# Shaping a nanobody against a Streptomyces protein

The target is a carboxymuconolactone decarboxylase family protein from Streptomyces, or possibly one domain of it.

Target sequence: MTSSDGGGERPADTLPGYRTAQDVAGEEAVQRFVDALGPVGGHVADLVIEVVFGKLHGRPGMSHTEREIITLAVLAALGGAEEQLTMHLCISHRLGISPAKVIEVFAHTGAYAGFPRAVNAVETAKRFYGDLGMLPLEQQQH

Starting nanobody sequence: EVQLVESGGGVVQPGGSLRLSCVASRISSSDYLIAWYRQTPGNQRDWLATIIPGDKTNYADSVKGRFTVSRDNAKNTVYLQMNSLRPEDTALYYCRDLMFSYWGQGTLVTVSS

A model of the two together, with the target as the first chain:
Amino acid sequence: MTSSDGGGERPADTLPGYRTAQDVAGEEAVQRFVDALGPVGGHVADLVIEVVFGKLHGRPGMSHTEREIITLAVLAALGGAEEQLTMHLCISHRLGISPAKVIEVFAHTGAYAGFPRAVNAVETAKRFYGDLGMLPLEQQQH
Amino acid sequence: EVQLVESGGGVVQPGGSLRLSCVASRISSSDYLIAWYRQTPGNQRDWLATIIPGDKTNYADSVKGRFTVSRDNAKNTVYLQMNSLRPEDTALYYCRDLMFSYWGQGTLVTVSS
């Protein structure tokens, strides 16, 4: 088994889940994710695409938006994953999850995983929304 | 390796114009989020402007009306057009890919008589 070349085309775009990953994260984001890992971790990129997007996001009963909310909460709770949290804030914005809802996700996470992690996640969100020019956030709150 | 390269900095008189470029090698898409920042000595990097998928743009109040962000997807380039430059615009200017948190090396803009 010396052949891994199916013709020199973009093999990642034939993976189960590739289209779903594009729908969730954006076409360029998926290509850049694949390219970034390709030299060393191409197999890891394939697993993410196939498992996360091909199997999990493809299942009925939970929307892409709901799954992304879970991902945000898990990353906030883990801590130390600020680059991944920022990537998923980008995805949440693409999916139309409001900044107010994102802040509620982190506030809720704090009750179960500790408020230092939640505060760090809110600070990451503040930087992200600031870098989008969205601060101050919604000013018509009661 | 993916890198962001800023260019177009230089010395210009007050009231003048410059166009900065941010080139991302091996990227060809309108999906990326690119933001421009500047930094003066002793200060944090200040956000200036961001271009979002769909060519939506947002600007800091300090540069709104004077600076414009645009992109040329055929050249994988995002531009910062700076008009009506003032001495306080003197800074090191950076572009950043927000999704993957890549920074360029910066390009120096000096506005002086």

The site is mostly helical, spanning target residues from Glu28 to Asp35, Thr86 to Arg94, and Arg127 to Leu132, followed by a short loop. Numbering is sequential along each chain and follows no antibody scheme. All structures and binding outcomes here are computed, and only experiments could confirm them.

Every change is in the binder. Each variant is compared with the baseline, the best design so far, which stays in place unless a variant replaces it.

## 1. Leu33→Ile and Asn58→Leu

Leu33 in CDR1 rests against target Cys90 and Leu132, while Asn58 in CDR2 hydrogen-bonds to that leucine's backbone. Do these changes strengthen the binder's hold?

No, predicted binding is far weaker, and the binder cannot be placed reliably. Leucine cannot supply asparagine's hydrogen bond, and isoleucine branches closer to the backbone than leucine; either could matter.

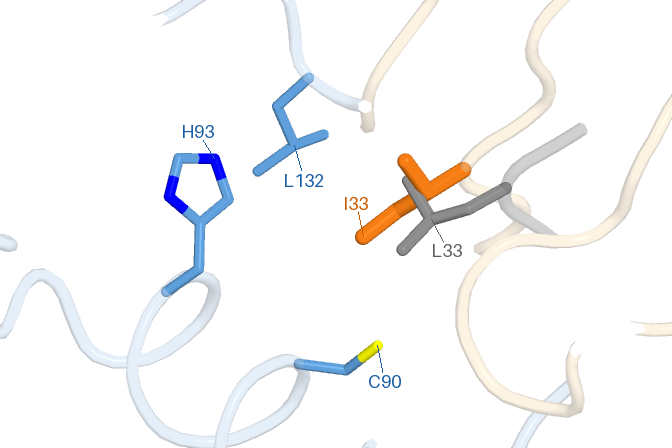
Leu33→Ile beside target Cys90, His93 and Leu132, with the old side chain gray, the new one orange and target residues blue. These views use one predicted model apiece and draw its polar contacts as dashes; the discussion ignores those that don't recur across predictions.

## 2. Tyr102→Phe

Tyr102 in CDR3 only grazes target Arg32 and Ala36. Does this variant lose affinity?

No, predicted affinity is preserved. Phe102 makes no lasting contact, so the hydroxyl seems dispensable at this edge.

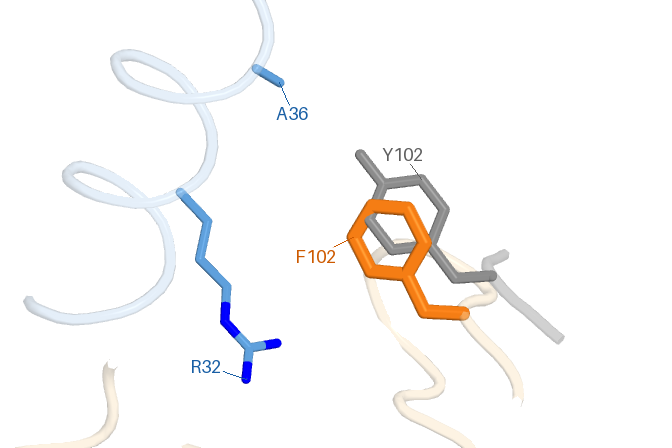
Tyr102→Phe near target Arg32 and Ala36.

## 3. Ser29→Thr and Asp31→Glu

In CDR1, Ser29 touches target Glu28, and Asp31 hydrogen-bonds to the backbone of target Glu27 and Glu28. Do you expect affinity to go up or down?

Neither, the prediction suggests. Thr29 loses steady contact, while Glu31 keeps the hydrogen bonds and lies against both glutamates. Like aspartate, it holds a negative charge near target Glu27, so the chemistry changes little.

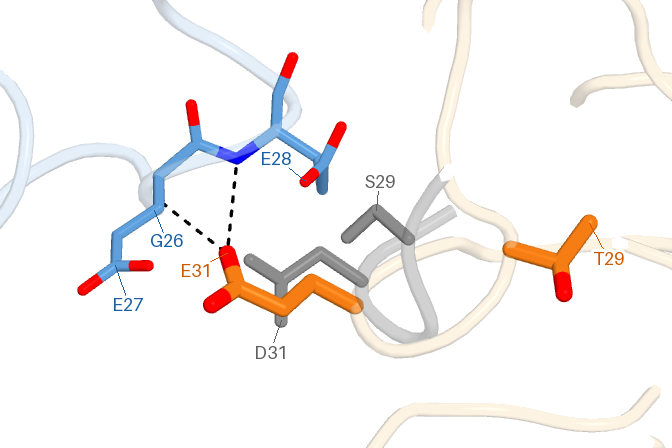
Asp31→Glu and Ser29→Thr near target Gly26, Glu27 and Glu28.

## 4. Ser29→Thr and Tyr32→His

Ser29 meets target Glu28, and Tyr32, also in CDR1, brushes target Glu28 and Arg32. Does this variant bind less or more avidly?

Far less avidly, by prediction, with no dependable placement. Thr29 is tolerated in variant 3, so suspicion falls on His32. Perhaps tyrosine supports the loop's shape.

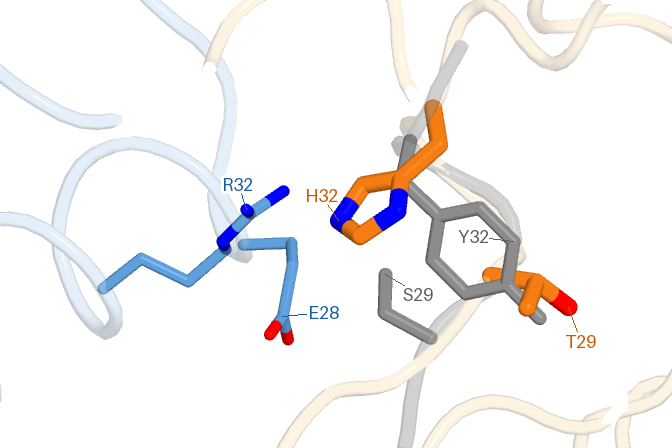
Tyr32→His and Ser29→Thr with target Glu28 and Arg32.

## 5. Ile52→Leu

Ile52 in CDR2 just reaches target His93 and Leu132. Should we prioritize this variant?

Yes, predicted binding rises, and it becomes the baseline. Leu52 settles against target Leu132. Moving the branch one carbon outward probably lets the two greasy side chains fit more closely.

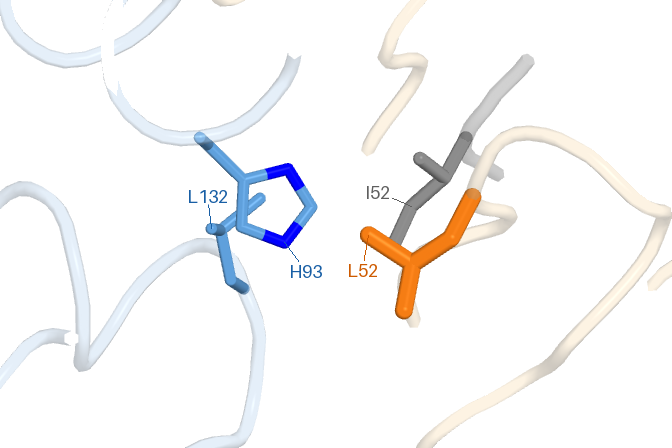
Ile52→Leu beside target His93 and Leu132.

## 6. Thr50→Val, Asp97→Asn and Tyr102→Trp

Thr50 in CDR2 hydrogen-bonds to the backbone of target Asp131 and touches Leu132. In CDR3, Asp97 forms a salt bridge with target Arg32, and Tyr102 skims target Ala36. Better binder, worse or equivalent?

Worse, as modelled. Val50 keeps only the Leu132 contact, and Asn97 hardly reaches target Arg32, though Trp102 now leans on it. Losing a hydrogen bond and a charge pair plausibly costs more than the larger ring returns.

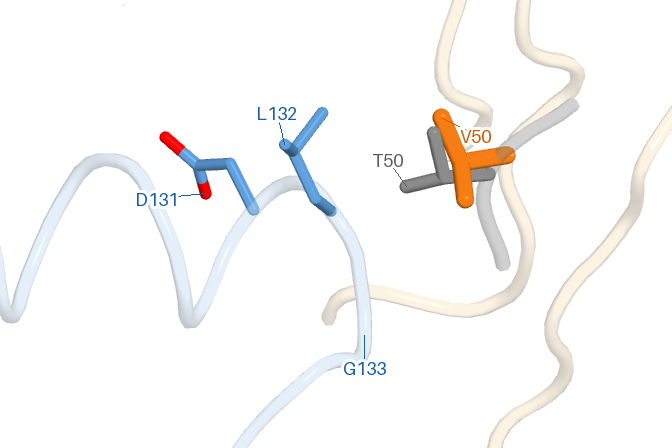
Thr50→Val beside target Asp131, Leu132 and Gly133.

## 7. Pro53→Phe and Leu98→Ile

Pro53 in CDR2 has no regular partner, and Leu98 in CDR3 lies against target Asp131. Do these changes tighten the grip?

Yes, computed binding strengthens, and both enter the baseline. Phe53 reaches target His93 and Arg94, side chains that pair well with aromatic rings. Ile98 adds target Phe128 to its contacts. Either new contact could account for the gain.

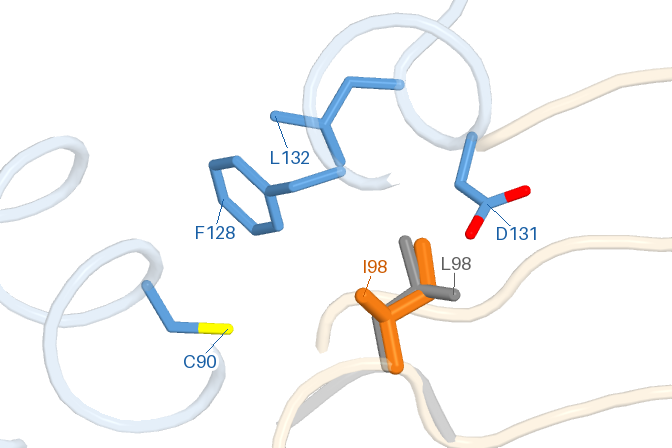
Leu98→Ile among target Cys90, Phe128, Asp131 and Leu132.

## 8. Ser29→Asp, Asp31→Gln and Phe100→Ile

Ser29 and Asp31 meet the target's Gly26 to Glu28 stretch. Phe100 in CDR3 nestles among target Ala29, Arg32, Phe33 and Met87. Is affinity lost?

Yes, predicted affinity falls. The binder shifts, Asp29 and Gln31 lose hold, and Ile100 merely brushes target Arg32. An added negative charge near the target's glutamates may contribute, alongside the lost packing.

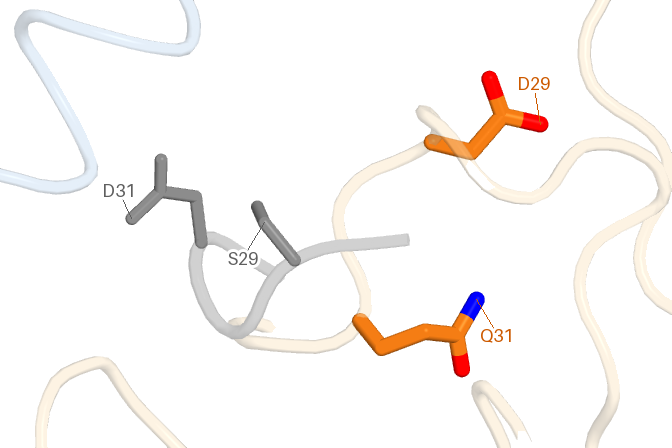
Asp31→Gln and Ser29→Asp, with the old binder laid onto the new pose and no target residue close enough to draw.

## 9. Ile27→Leu, Asp31→Lys and Arg96→Gly

Ile27 in CDR1 contacts target Glu28 and Arg32, Asp31 hydrogen-bonds to target Glu27's backbone, and Arg96 in CDR3 forms a salt bridge with target Asp131. Which way does affinity move?

Sharply down, in the prediction. The binder repositions, with Lys31 against target Glu28, Leu27 scarcely engaged and Gly96 out of contact. Phe53 also leaves target His93 and Arg94. Removing the long side chain at 96 may loosen CDR3, but no change is isolated.

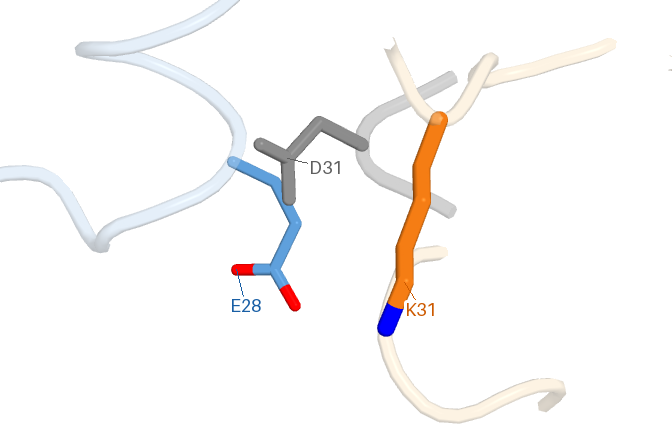
Asp31→Lys near target Glu28, with the old binder laid onto the new pose.

## 10. Leu33→Met and Phe100→Tyr

Leu33 touches target Cys90, while Phe100 contacts target Ala29, Arg32, Phe33 and Met87. Would you expect less or more avid binding?

About equally avid binding is predicted. Flexible Met33 adds target Phe128 and Leu132, but Tyr100 retains only target Arg32. The gain and loss may cancel.

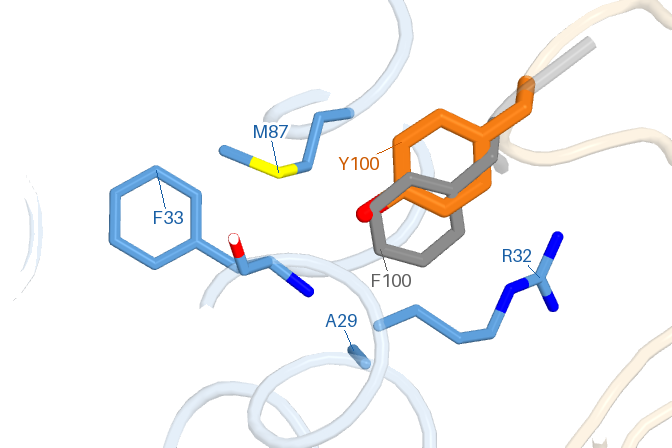
Phe100→Tyr with target Ala29, Arg32, Phe33 and Met87.

## 11. Ser28→Ile, Ser29→Thr and Ile98→Val

Both CDR1 serines meet target Glu28, Ser28 through a backbone hydrogen bond. Ile98 sits against target Phe128 and Asp131. Does this variant deserve priority?

Not particularly, as predicted binding is essentially unchanged. Ile28 only skims target Glu28, but Thr29 takes over the hydrogen bonding. Val98 keeps both partners, suggesting that a smaller branched side chain suffices.

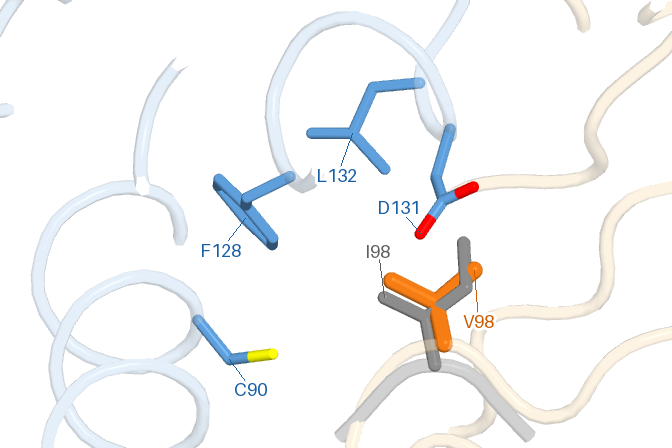
Ile98→Val among target Cys90, Phe128, Asp131 and Leu132.

## 12. Ser29→Thr and Phe100→Tyr

Again, Ser29 touches target Glu28, and Phe100 lies among target Ala29, Arg32, Phe33 and Met87. How does this pairing rate?

It is a worse binder by prediction. Thr29 keeps its contact, and Tyr100 hydrogen-bonds to the backbone of target Ala29 and Phe33 while touching Arg32 and Met87. However, binder Asp31 loses its backbone hydrogen bond, which may offset the new ones.

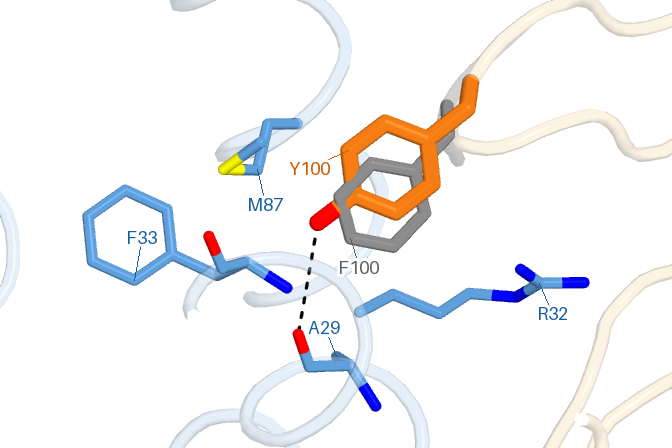
Phe100→Tyr beside target Ala29, Arg32, Phe33 and Met87.

## 13. Arg26→Leu and Ile98→Tyr

Arg26 in CDR1 lightly touches target Glu28 and Asp35, and Ile98 meets target Phe128 and Asp131. Do these changes strengthen binding?

No, modelled binding is much weaker. Leu26 has no lasting contact, and Tyr98 keeps both partners, so the contacts do not explain so large a drop. Crowding by the ring, or lost attraction to the target's acidic residues, is possible.

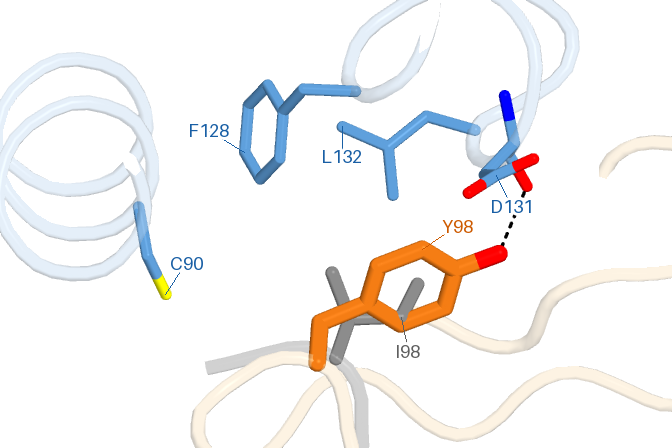
Ile98→Tyr among target Cys90, Phe128, Asp131 and Leu132.

## 14. Arg96→Tyr and Tyr102→Trp

Arg96 pairs its charge with target Asp131, and Tyr102 grazes target Arg32 and Ala36. Does affinity suffer?

No, computed affinity holds. Tyr96 lies against target Asp131, and Trp102 stays peripheral. The salt bridge appears replaceable, at least by a large side chain that maintains contact.

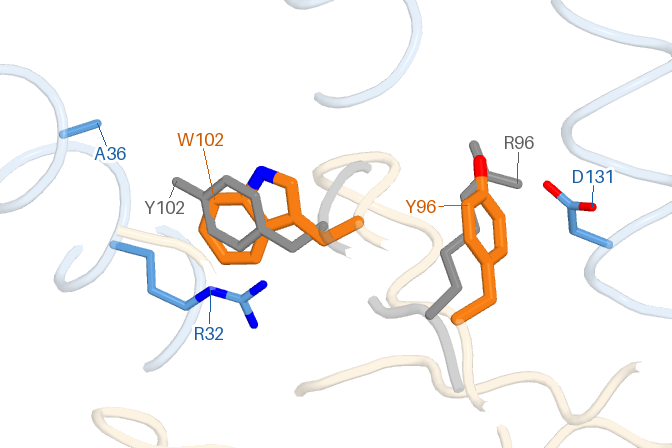
Arg96→Tyr and Tyr102→Trp with target Arg32, Ala36 and Asp131.

## 15. Leu33→Met, Phe100→Tyr and Ser101→Gly

Leu33 contacts target Cys90, Phe100 lies between target Arg32, Met87 and their neighbors, and Ser101 in CDR3 has no steady partner. Does affinity go up or down?

Up, according to the prediction, and all three changes join the baseline. Met33 contacts target Phe128 and Leu132, and Tyr100 rests on target Arg32. Only Gly101 distinguishes this from variant 10, so it makes the difference in this setting. It forms no stable contact itself, but may let the loop bend more comfortably.

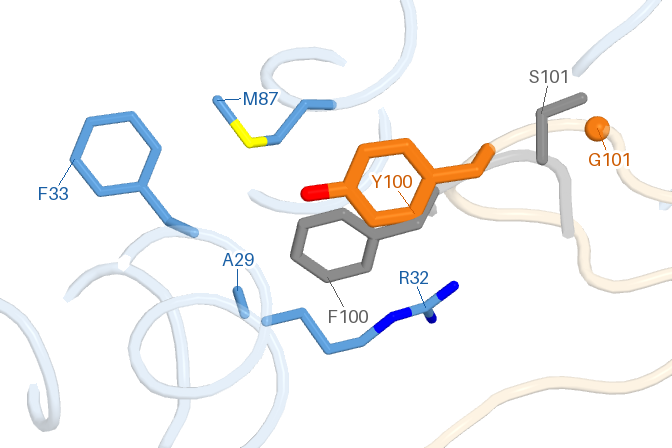
Phe100→Tyr and Ser101→Gly with target Ala29, Arg32, Phe33 and Met87.

## 16. Ser28→His and Met99→Tyr

Ser28 now has no consistent contact, while Met99 in CDR3 touches target Ala29 and Cys90. Is binding less or more avid?

Less avid, as computed. His28 reaches target Glu28, Gln31 and Asp35, and Tyr99 adds target Arg32 and Met87, yet binder Met33 loses target Phe128. A rigid ring may fit less well than pliable methionine, despite touching more.

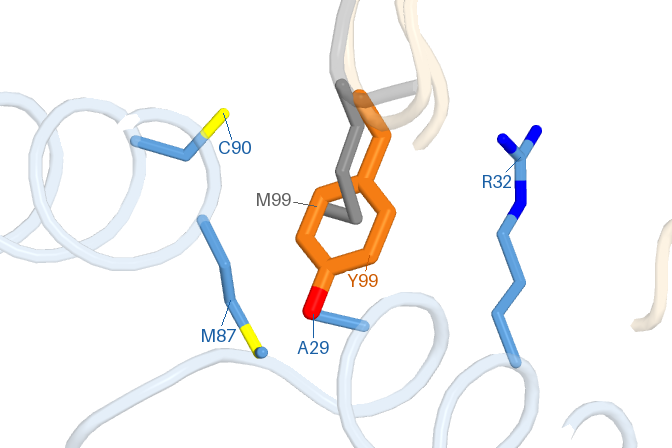
Met99→Tyr among target Ala29, Arg32, Met87 and Cys90.

## 17. Thr50→Ala, Phe53→Gly and Tyr100→Gly

Thr50 engages target Asp131's backbone and Leu132, Phe53 covers target His93 and Arg94, and Tyr100 leans on target Arg32. Should this variant move up our list?

There is no particular reason, since predicted binding stays level. Ala50 still touches target Leu132, while the glycines make little or no contact. Binder Ser29 and Trp47 gain contacts, but these hardly explain the tolerance. Neither ring nor Thr50's hydrogen bond seems essential here.

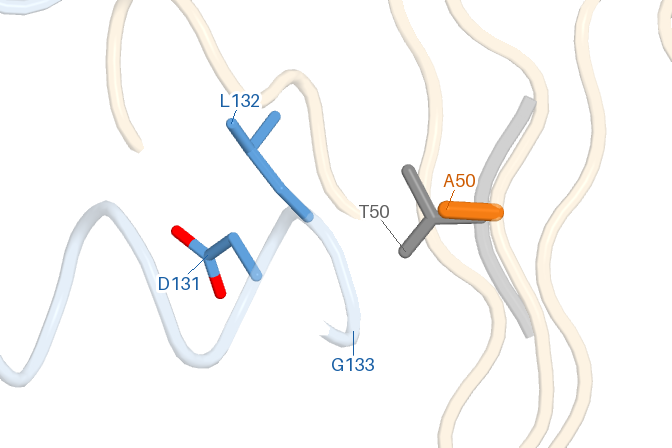
Thr50→Ala beside target Asp131, Leu132 and Gly133.

## 18. Ser29→Glu and Ile98→Asp

Ser29 brushes target Glu28, and Ile98 sits against target Phe128, Asp131 and Leu132. Is the result better, worse or equivalent?

Far worse by prediction, with no trustworthy pose. Both changes put negative charge near acidic target residues, and Asp98 also replaces a hydrophobic contact. Repulsion and the cost of burying charge are likely causes.

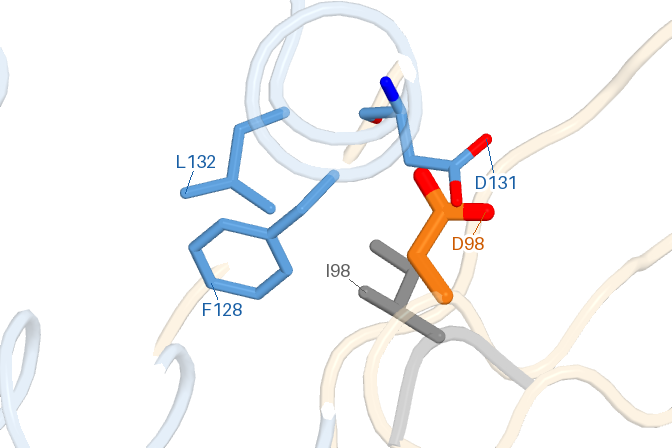
Ile98→Asp near target Phe128, Asp131 and Leu132, with the variant laid onto the earlier design's pose.

## What this target wants

The best design is variant 15, carrying Leu33→Met, Ile52→Leu, Pro53→Phe, Leu98→Ile, Phe100→Tyr and Ser101→Gly. It is predicted to bind far better than the start, with a confidently modelled interface.

Final sequence: EVQLVESGGGVVQPGGSLRLSCVASRISSSDYMIAWYRQTPGNQRDWLATILFGDKTNYADSVKGRFTVSRDNAKNTVYLQMNSLRPEDTALYYCRDIMYGYWGQGTLVTVSS

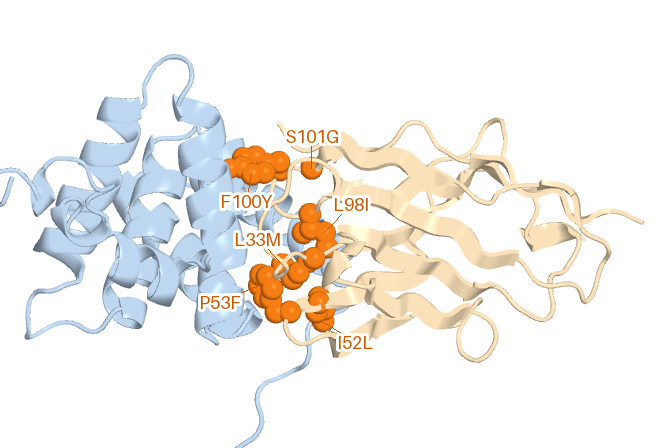
The final complex, with the target pale blue, the binder pale orange and side chains that differ from the start as orange spheres.

The predictions favor nonpolar side chains around target Phe128 and Leu132: Met33, Leu52 and a compact, branched residue at binder position 98. Flexible Met99 suits target Ala29 and Cys90, and Gly101 appears to help indirectly.

Polar contacts surround this core. Binder Tyr37, Trp47, Thr50 and Asn58 hydrogen-bond to target Asp131 or Leu132, while binder Arg96 pairs with target Asp131, Asp97 with target Arg32, and Asp31 with target Arg94. Binder position 96 also accepts tyrosine, position 102 tolerates other aromatics, and the rings at 53 and 100 appear optional.

The predictions argue against acidic residues at binder positions 29 and 98, tyrosine at 98 or 99, glycine at 96, and giving up Tyr32, Asn58 or Asp97. Each warning comes from combined changes, so its individual weight remains uncertain.